Side-chain swaps in a minibinder against a Pseudomonadota prophage protein

The target was a prophage protein from Pseudomonadota.

Target sequence: MSGKYTPETLLPALRLFIEARNKANAAGFPDNGGAIHSVERIIDVLCIRVKYGLTHVNNLKKMPTAECSIGAYEARQRGDAHLLRIEHVMPQRAFAKKIIDIVEEGATDEEIIAFIEQNYRLVLLNTEETSMLNLKNRSRISPDRLGEAGIVMYQGSA

Starting binder sequence: SDEEDERKREVLREFIRAIAEHFVRVLDRDGDEELIEFYERAIADIANVAYAFGFDDVAELAEEVLREMERRARR

In silico complex, binder last:
Amino acid sequence: MSGKYTPETLLPALRLFIEARNKANAAGFPDNGGAIHSVERIIDVLCIRVKYGLTHVNNLKKMPTAECSIGAYEARQRGDAHLLRIEHVMPQRAFAKKIIDIVEEGATDEEIIAFIEQNYRLVLLNTEETSMLNLKNRSRISPDRLGEAGIVMYQGSA
Amino acid sequence: SDEEDERKREVLREFIRAIAEHFVRVLDRDGDEELIEFYERAIADIANVAYAFGFDDVAELAEEVLREMERRARR
Repeated sequence: MSGKYTPETLLPALRLFIEARNKANAAGFPDNGGAIHSVERIIDVLCIRVKYGLTHVNNLKKMPTAECSIGAYEARQRGDAHLLRIEHVMPQRAFAKKIIDIVEEGATDEEIIAFIEQNYRLVLLNTEETSMLNLKNRSRISPDRLGEAGIVMYQGSA
Repeated sequence: SDEEDERKREVLREFIRAIAEHFVRVLDRDGDEELIEFYERAIADIANVAYAFGFDDVAELAEEVLREMERRARR
């Protein structure tokens, strides 16, 4: 017996775990306890399913339409798929906090889905680009993380 | 304080109950194995948190619930 994640089953779970997180925080538990990890995992699965139709993020590397840097594109053309890395344009924890915020503000299921479709973005990078990104942004959040690391996105068909 | 500890205990007990209730609905409705695994991990995480705070009674409750969830998921 196997099932698939769907918005109808994931959104109720998301709401349960956000409520649990909020009650835990109010009781004095640190925000890195068990409930917060479950929230981040549910959000990650929900976002991948809603935006990309995938059950596992690594399958992004197999999508011809996946957004990629020039460096990632070239690595793929050489057959060096093992050098590909998947990067959240907005760091995963930061995006999860935005989802939590809109849910706490009363977002409907449809508003949550629309927010994910509009704002969640994964890209393929090569390993050198990922290393440079980590080096330049280790301690800071930047709205143009990729550009500041010198990463140029592949524009697709010519 | 003893009052803070009891509030923390009750919050964890409430999570355990709510997760167990959602688990039963998921199991009856679709048998969604990935969501079942998320609920099982959430209960295990609660047990670890309870142990870290010295709430052994809550941790034991979480472990009992987890064993029951695992039994039901195997059928």

All structures and binding outcomes described here were computed, not measured.

1. The first variant combined K8R and F15Y in binder helix 1 with E34T in helix 2. K8 had rested against target A27, G28 and F29, F15 against target A20 and A35, and E34 had grazed target Y5. With these swaps, predicted association with the target deteriorated. R8 and Y15 hydrogen-bonded to the target backbone at A27 and A35, and T34 to target H56, while binder A42 lost target F17. The new bonds apparently did not repay their cost, and the starting design remained the incumbent, the best so far.

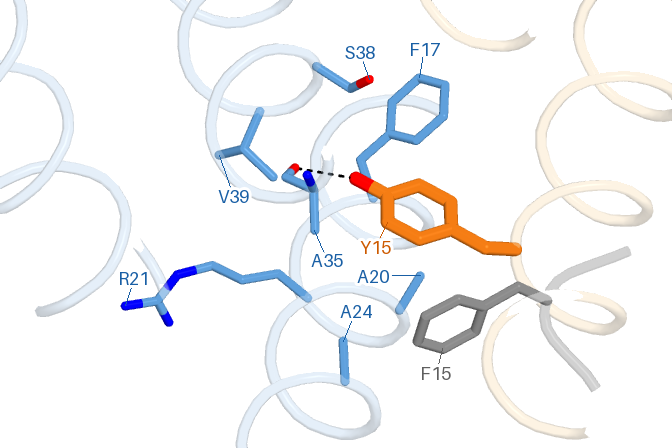
F15Y near target F17, A20 and A35, with the old side chain in gray, the new one in orange and target residues in blue. The close-ups each come from a single predicted structure, whose polar contacts are dashed; some don't hold up in repeat predictions, and the text doesn't count them.

2. F53Y added a hydroxyl to a helix 2 ring that lay against target F29. This swap yielded a binder predicted to be tighter, and it became the incumbent. Y53 lay against the same target residue, so the contacts did not explain the gain.

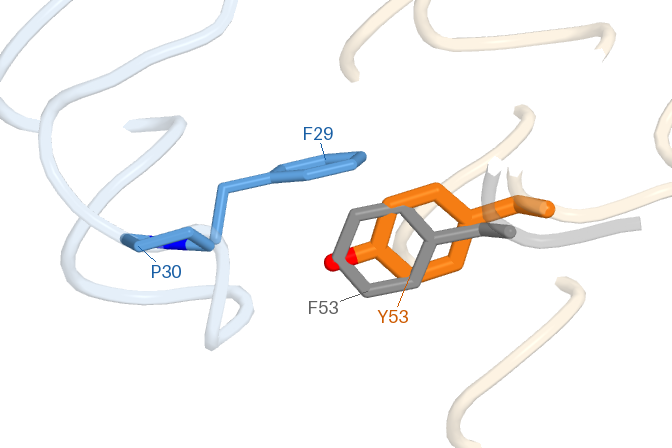
F53Y beside target F29 and P30.

3. K8S, V11E and R41S came together. In the incumbent, K8 hydrogen-bonded to the backbone of target A27 and touched F29, V11 met target K23, A24 and A27, and binder R41, in helix 2, sat near the like-charged target R41. The variant was dropped, with far worse predicted binding. No reliable bound structure emerged. Shortening K8 and placing a charge against target alanines may have outweighed any relief of repulsion.

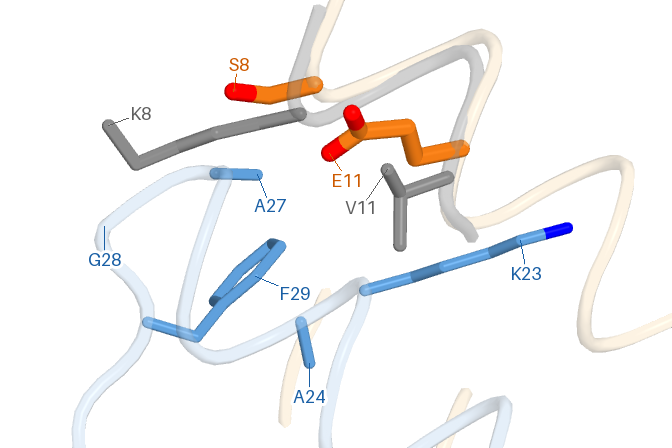
V11E and K8S laid onto the earlier design's pose, near target K23, A24, A27 and F29.

4. The next swaps were K8I, E34W and R41Y. They replaced the lysine bonded to target A27, a glutamate that formed a salt bridge with target R49, and the arginine facing target R41. With them, modelled association deteriorated sharply, and the binder could not be placed with confidence. Isoleucine cannot make the lysine's hydrogen bond, and the new rings may have been too bulky, but these effects were not separated.

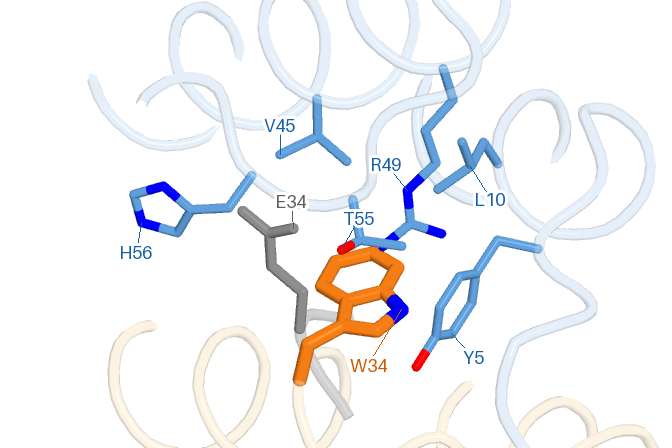
E34W laid onto the earlier design's pose, among target Y5, V45, R49 and T55.

5. F15Y was then tried alone, at a ring that contacted target F17 and A20 in the incumbent. It yielded a looser binder in the prediction. Y15 kept target A20 and hydrogen-bonded to its backbone but no longer reached F17, and binder L35 lost target L10. A hydroxyl must shed water to enter an interface, and this nonpolar patch probably suited the plain ring better.

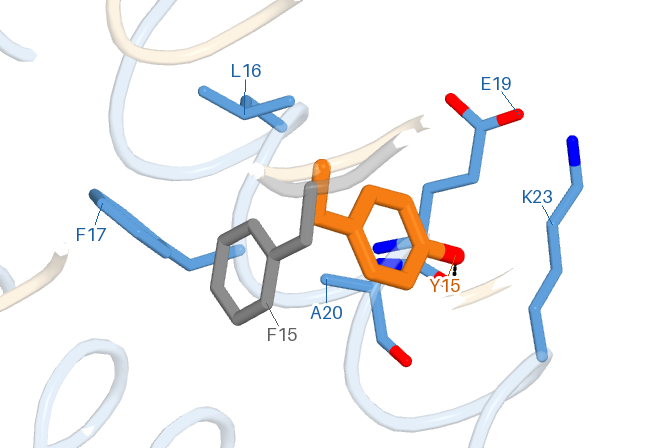
F15Y with target L16, F17, A20 and K23.

6. K8M, L35M and Y53M put methionine at three sites. K8 and Y53 had both leaned on target F29, and L35, in helix 2, on target L10. This variant was discarded, as its computed binding was much worse. It had no dependable pose to inspect. Methionine is nonpolar but flexible, and may have been a poor substitute for a hydrogen-bond donor, a branched side chain and a flat ring.

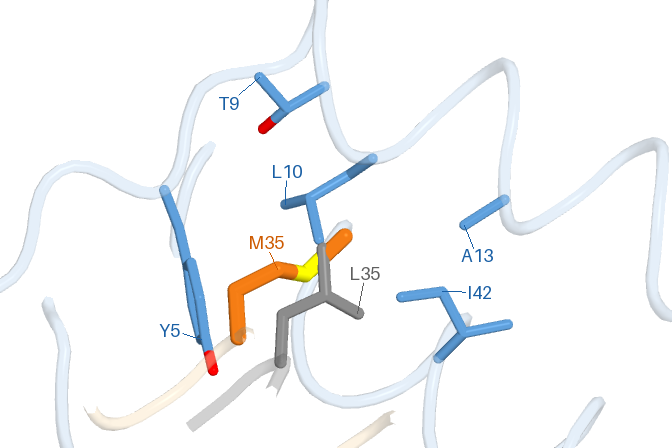
L35M among target Y5, T9, L10 and I42.

7. L12D in helix 1 was combined with D32M in the following loop and E34H. L12 had covered target F29, while D32 and E34 had both paired with the charge of target R49. With these swaps, predicted association fell steeply, and the binding geometry was left uncertain. A carboxylate beside an aromatic face and the loss of the salt bridges were both plausible causes.

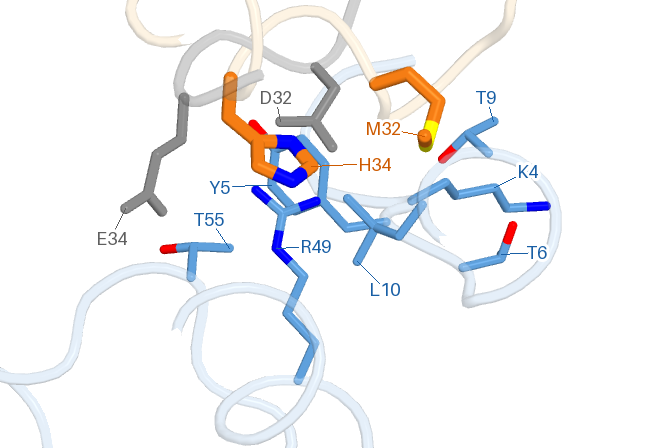
E34H and D32M laid onto the earlier design's pose, near target K4, Y5 and R49.

8. Another variant carried K8E, L35V and D45E. K8 had bonded to the backbone of target A27, L35 had met target L10, and D45, in helix 2, had only brushed target G34 and R41. The swaps yielded a binder expected to be far looser, with no convincing placement on the target. Glutamate cannot donate a hydrogen bond to a backbone carbonyl, and valine has less reach than leucine, so either could have contributed.

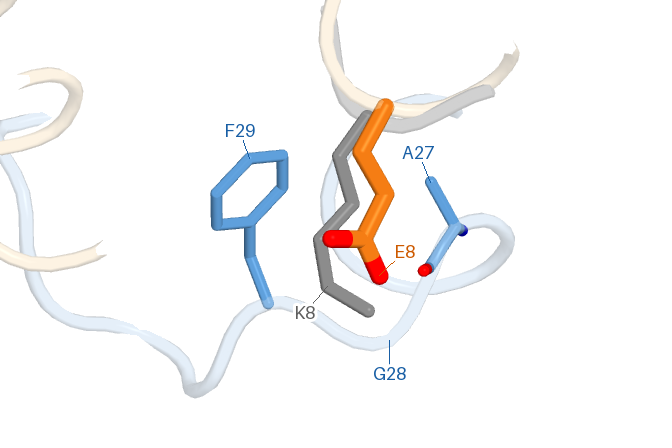
K8E laid onto the earlier design's pose, beside target A27, G28 and F29.

9. F38D replaced a helix 2 ring that nestled among target F17, S38, R41 and I42. The variant was dropped because it was predicted to bind far worse. No trustworthy complex was obtained. Although aspartate might in principle have paired with target R41, the result suggested that this site needed nonpolar bulk more than a complementary charge.

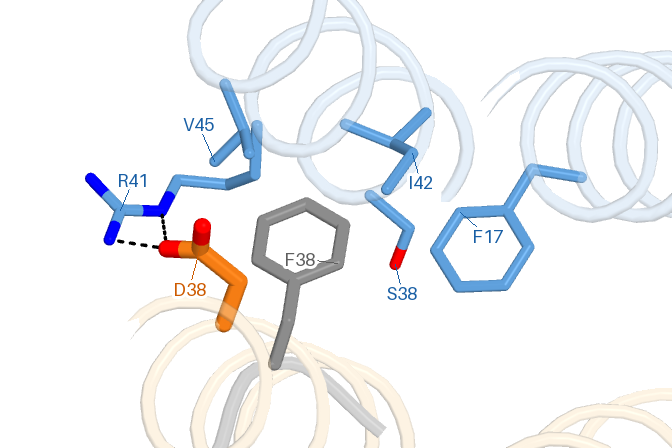
F38D with target F17, S38, R41 and I42.

10. E14L, F15Y and V49L were applied together. E14, in helix 1, had formed a salt bridge with target K23, F15 had touched target F17 and A20, and V49, in helix 2, had touched target F29. Computed association deteriorated greatly, and the new contacts could not be assigned. F15Y alone had done less harm, so the lost salt bridge or crowding by the larger leucine probably added to it.

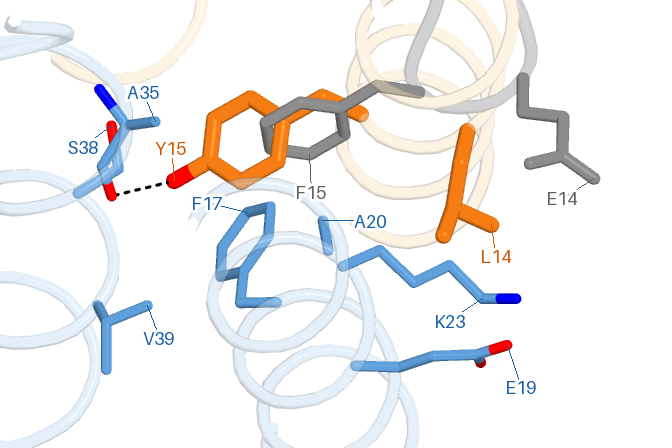
F15Y and E14L near target F17, E19, A20 and K23.

11. F15R put a long, charged side chain where the ring had met target F17 and A20. It yielded a binder modelled as looser than the incumbent. R15 instead reached target A24 and hydrogen-bonded to the backbone of target G34, while binder V11 lost target K23 and A24. As with tyrosine, a new hydrogen bond seemed not to make up for disturbed nonpolar packing.

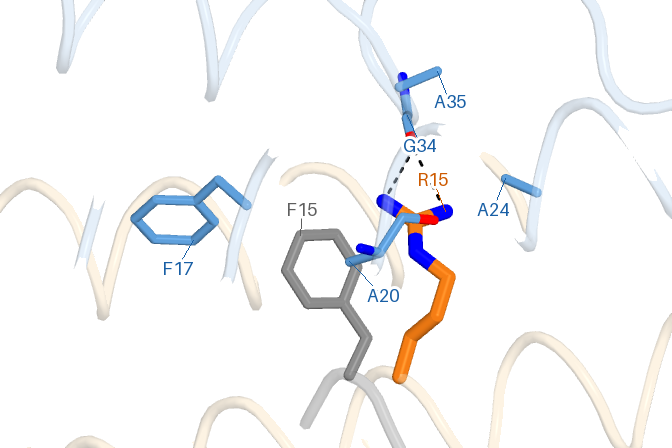
F15R among target F17, A20, A24 and G34.

12. E33M changed a residue at the start of helix 2 that had no lasting contact with the target. The variant brought no real gain or loss in predicted binding and was not kept. M33 found no steady partner either, which probably explained why the change mattered so little.

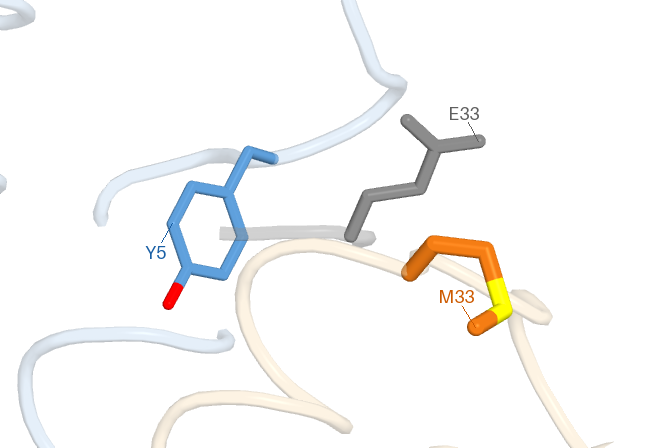
E33M near target Y5.

13. D32P altered the loop aspartate that formed a salt bridge with target R49. With proline there, predicted association weakened. P32 settled against target K4 and Y5, but binder L35 lost target L10 and binder F38 lost target F17. Besides removing a charge pair, proline restricts the backbone and may have shifted the start of helix 2.

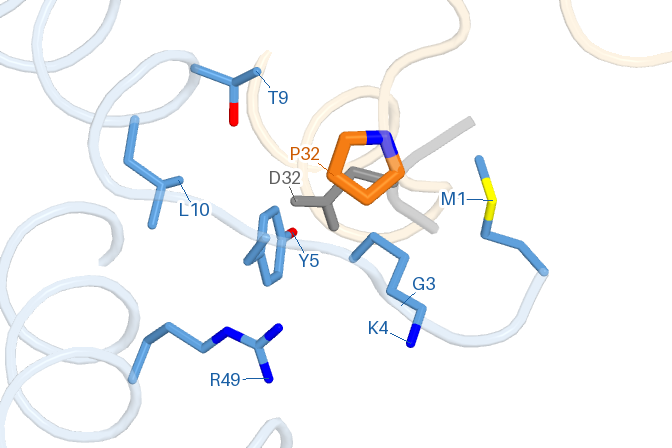
D32P with target K4, Y5, L10 and R49.

14. F15M, H22Y and Y53V each replaced a ring. F15 had lain against target F17 and A20, H22, in helix 1, against target P12 and L16, and Y53 against target F29. The variant was rejected, with much poorer computed binding and no well-defined pose. Lost aromatic surface at binder positions 15 and 53, or crowding at 22, could have been responsible.

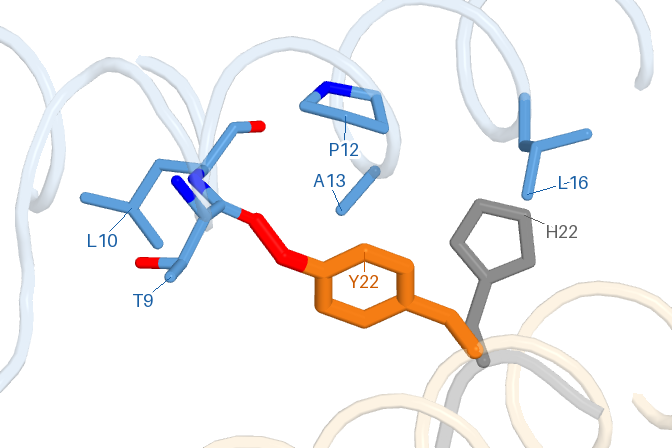
H22Y beside target P12, A13 and L16.

15. E34I exchanged the glutamate paired with target R49 for a branched nonpolar residue. The swap yielded a tighter binder in the prediction and joined F53Y in the incumbent. I34 rested on target V45, and neighbouring binder E33 gained a salt bridge to target K4 and a hydrogen bond to target Y5. These contacts apparently outweighed the old salt bridge and some packing lost by binder V11 and F38.

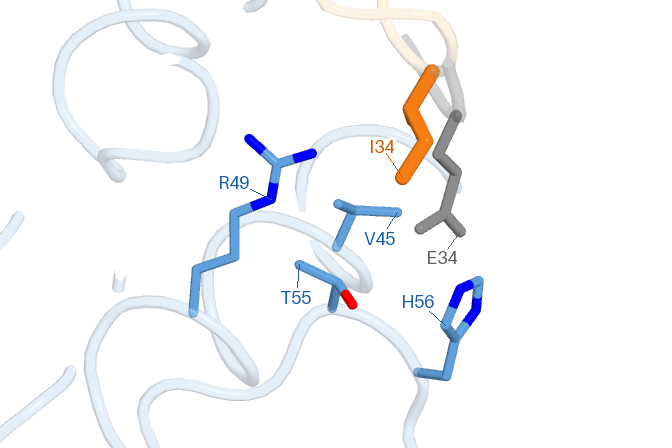
E34I among target V45, R49, T55 and H56.

16. D30S removed a charge at the end of helix 1, where the aspartate had lain against target K4. With this swap, modelled association held about level, and the incumbent was unchanged. S30 only skimmed that lysine, suggesting that the contact had contributed little, perhaps because binder E33 already offered it an acidic partner.

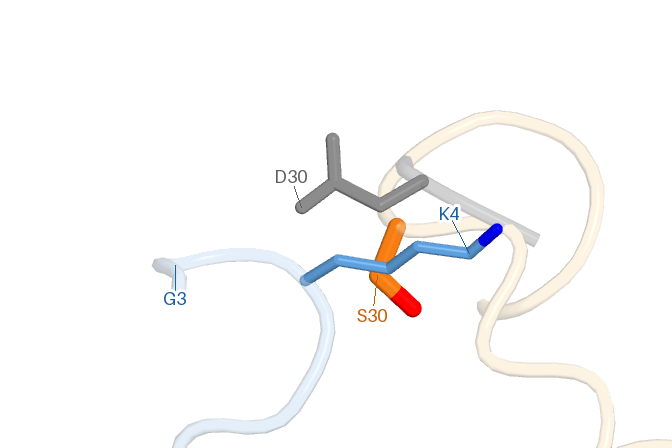
D30S beside target G3 and K4.

17. F15Y was next combined with I34S and Y39F. F15 had contacted target A20, I34 target V45, and Y39, in helix 2, target A13 and F17. The variant was dropped, being predicted to bind far worse. Y15 touched target A20 and A35, S34 met target K4 in place of V45, and F39 kept only target F17. Binder K8 also lost its hydrogen bond to the target backbone. Giving up the isoleucine's packing probably contributed, though its share was not isolated.

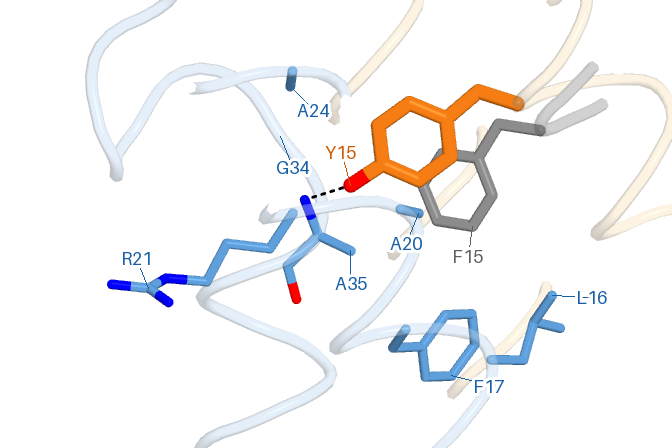
F15Y with target F17, A20, A24 and A35.

18. K8R, V11I and E33L followed. K8 had spanned target A27 to F29, V11 had touched target K23, and E33 had engaged target K4 and Y5. The swaps yielded a binder computed to be much looser. R8 moved its hydrogen bond from the backbone of target A27 to G28, I11 met target F29, and L33 made no stable contact. Binder position 33 had tolerated methionine before the glutamate had partners, so it may have become more sensitive, although the helix 1 swaps could also have been at fault.

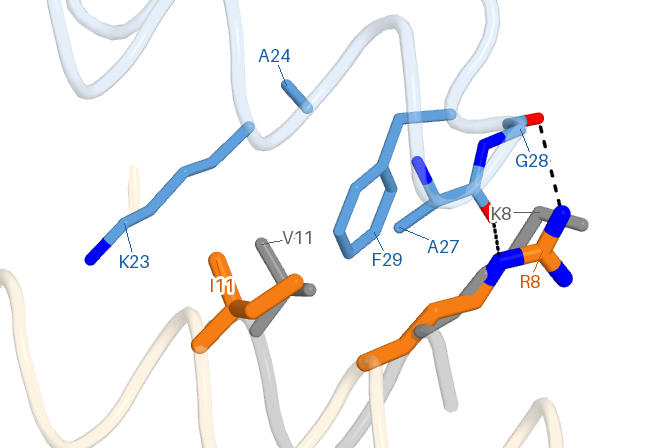
K8R and V11I near target K23, A27, G28 and F29.

19. E6R, D30S and F38I were made together. E6, in helix 1, had no persistent target contact, D30 had lain against target K4, and F38 against target R41, I42 and V45. With these swaps, predicted association improved, and all three were kept. I38 retained target R41 and I42, R6 found no steady partner, and S30 grazed target K4. Binder D45 gained a salt bridge with target R41, and binder V49 reached target G33. D30S alone had been neutral, and the smaller I38 may have let helix 2 sit closer, but a longer-range charge effect of E6R could not be excluded.

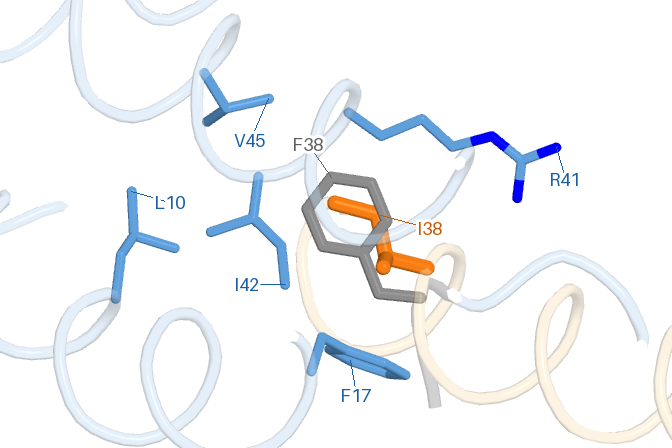
F38I among target F17, R41, I42 and V45.

The best design overall carried E6R, D30S, E34I, F38I and F53Y. It was predicted to bind far better than the starting design, and its interface was modelled with confidence.

Final binder sequence: SDEEDRRKREVLREFIRAIAEHFVRVLDRSGDEILIEIYERAIADIANVAYAYGFDDVAELAEEVLREMERRARR

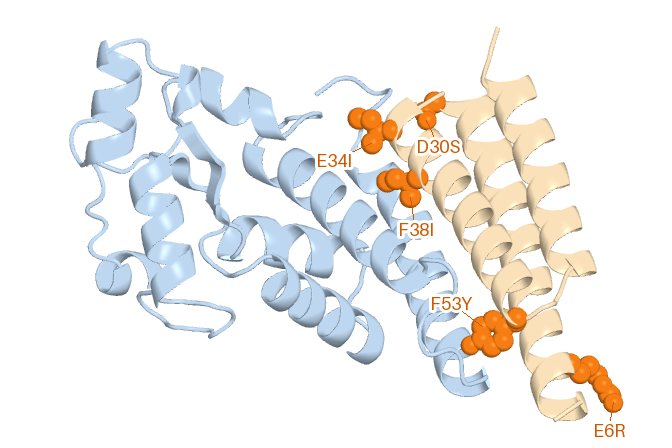
The whole final complex, with the target in pale blue, the binder in pale orange and side chains that differ from the start as orange spheres.

The predictions favored a largely nonpolar binder face with polar contacts along its edges. Single swaps supported phenylalanine at binder position 15 against target A20, isoleucine at 34 against target V45, and tyrosine at 53 against target F29. Position 38 appeared to need a nonpolar side chain against target R41 and I42, with isoleucine serving in the best design. Less directly tested were binder K8, L12 and V49 around target F29, and binder I19, H22, L35, Y39 and A42 along the target helix from L10 to F17.

Among the polar positions, the predictions preferred aspartate to proline at binder position 32, near target R49. The best design also paired binder E14, E33 and D45 with target K23, K4 and R41, respectively. The changes to avoid were a hydroxyl or positive charge at binder position 15, aspartate at 38 and proline at 32. Every variant that replaced binder K8 also fared worse, though always alongside other swaps. New hydrogen bonds generally did not improve predicted binding when they came at the expense of the packing around binder F15.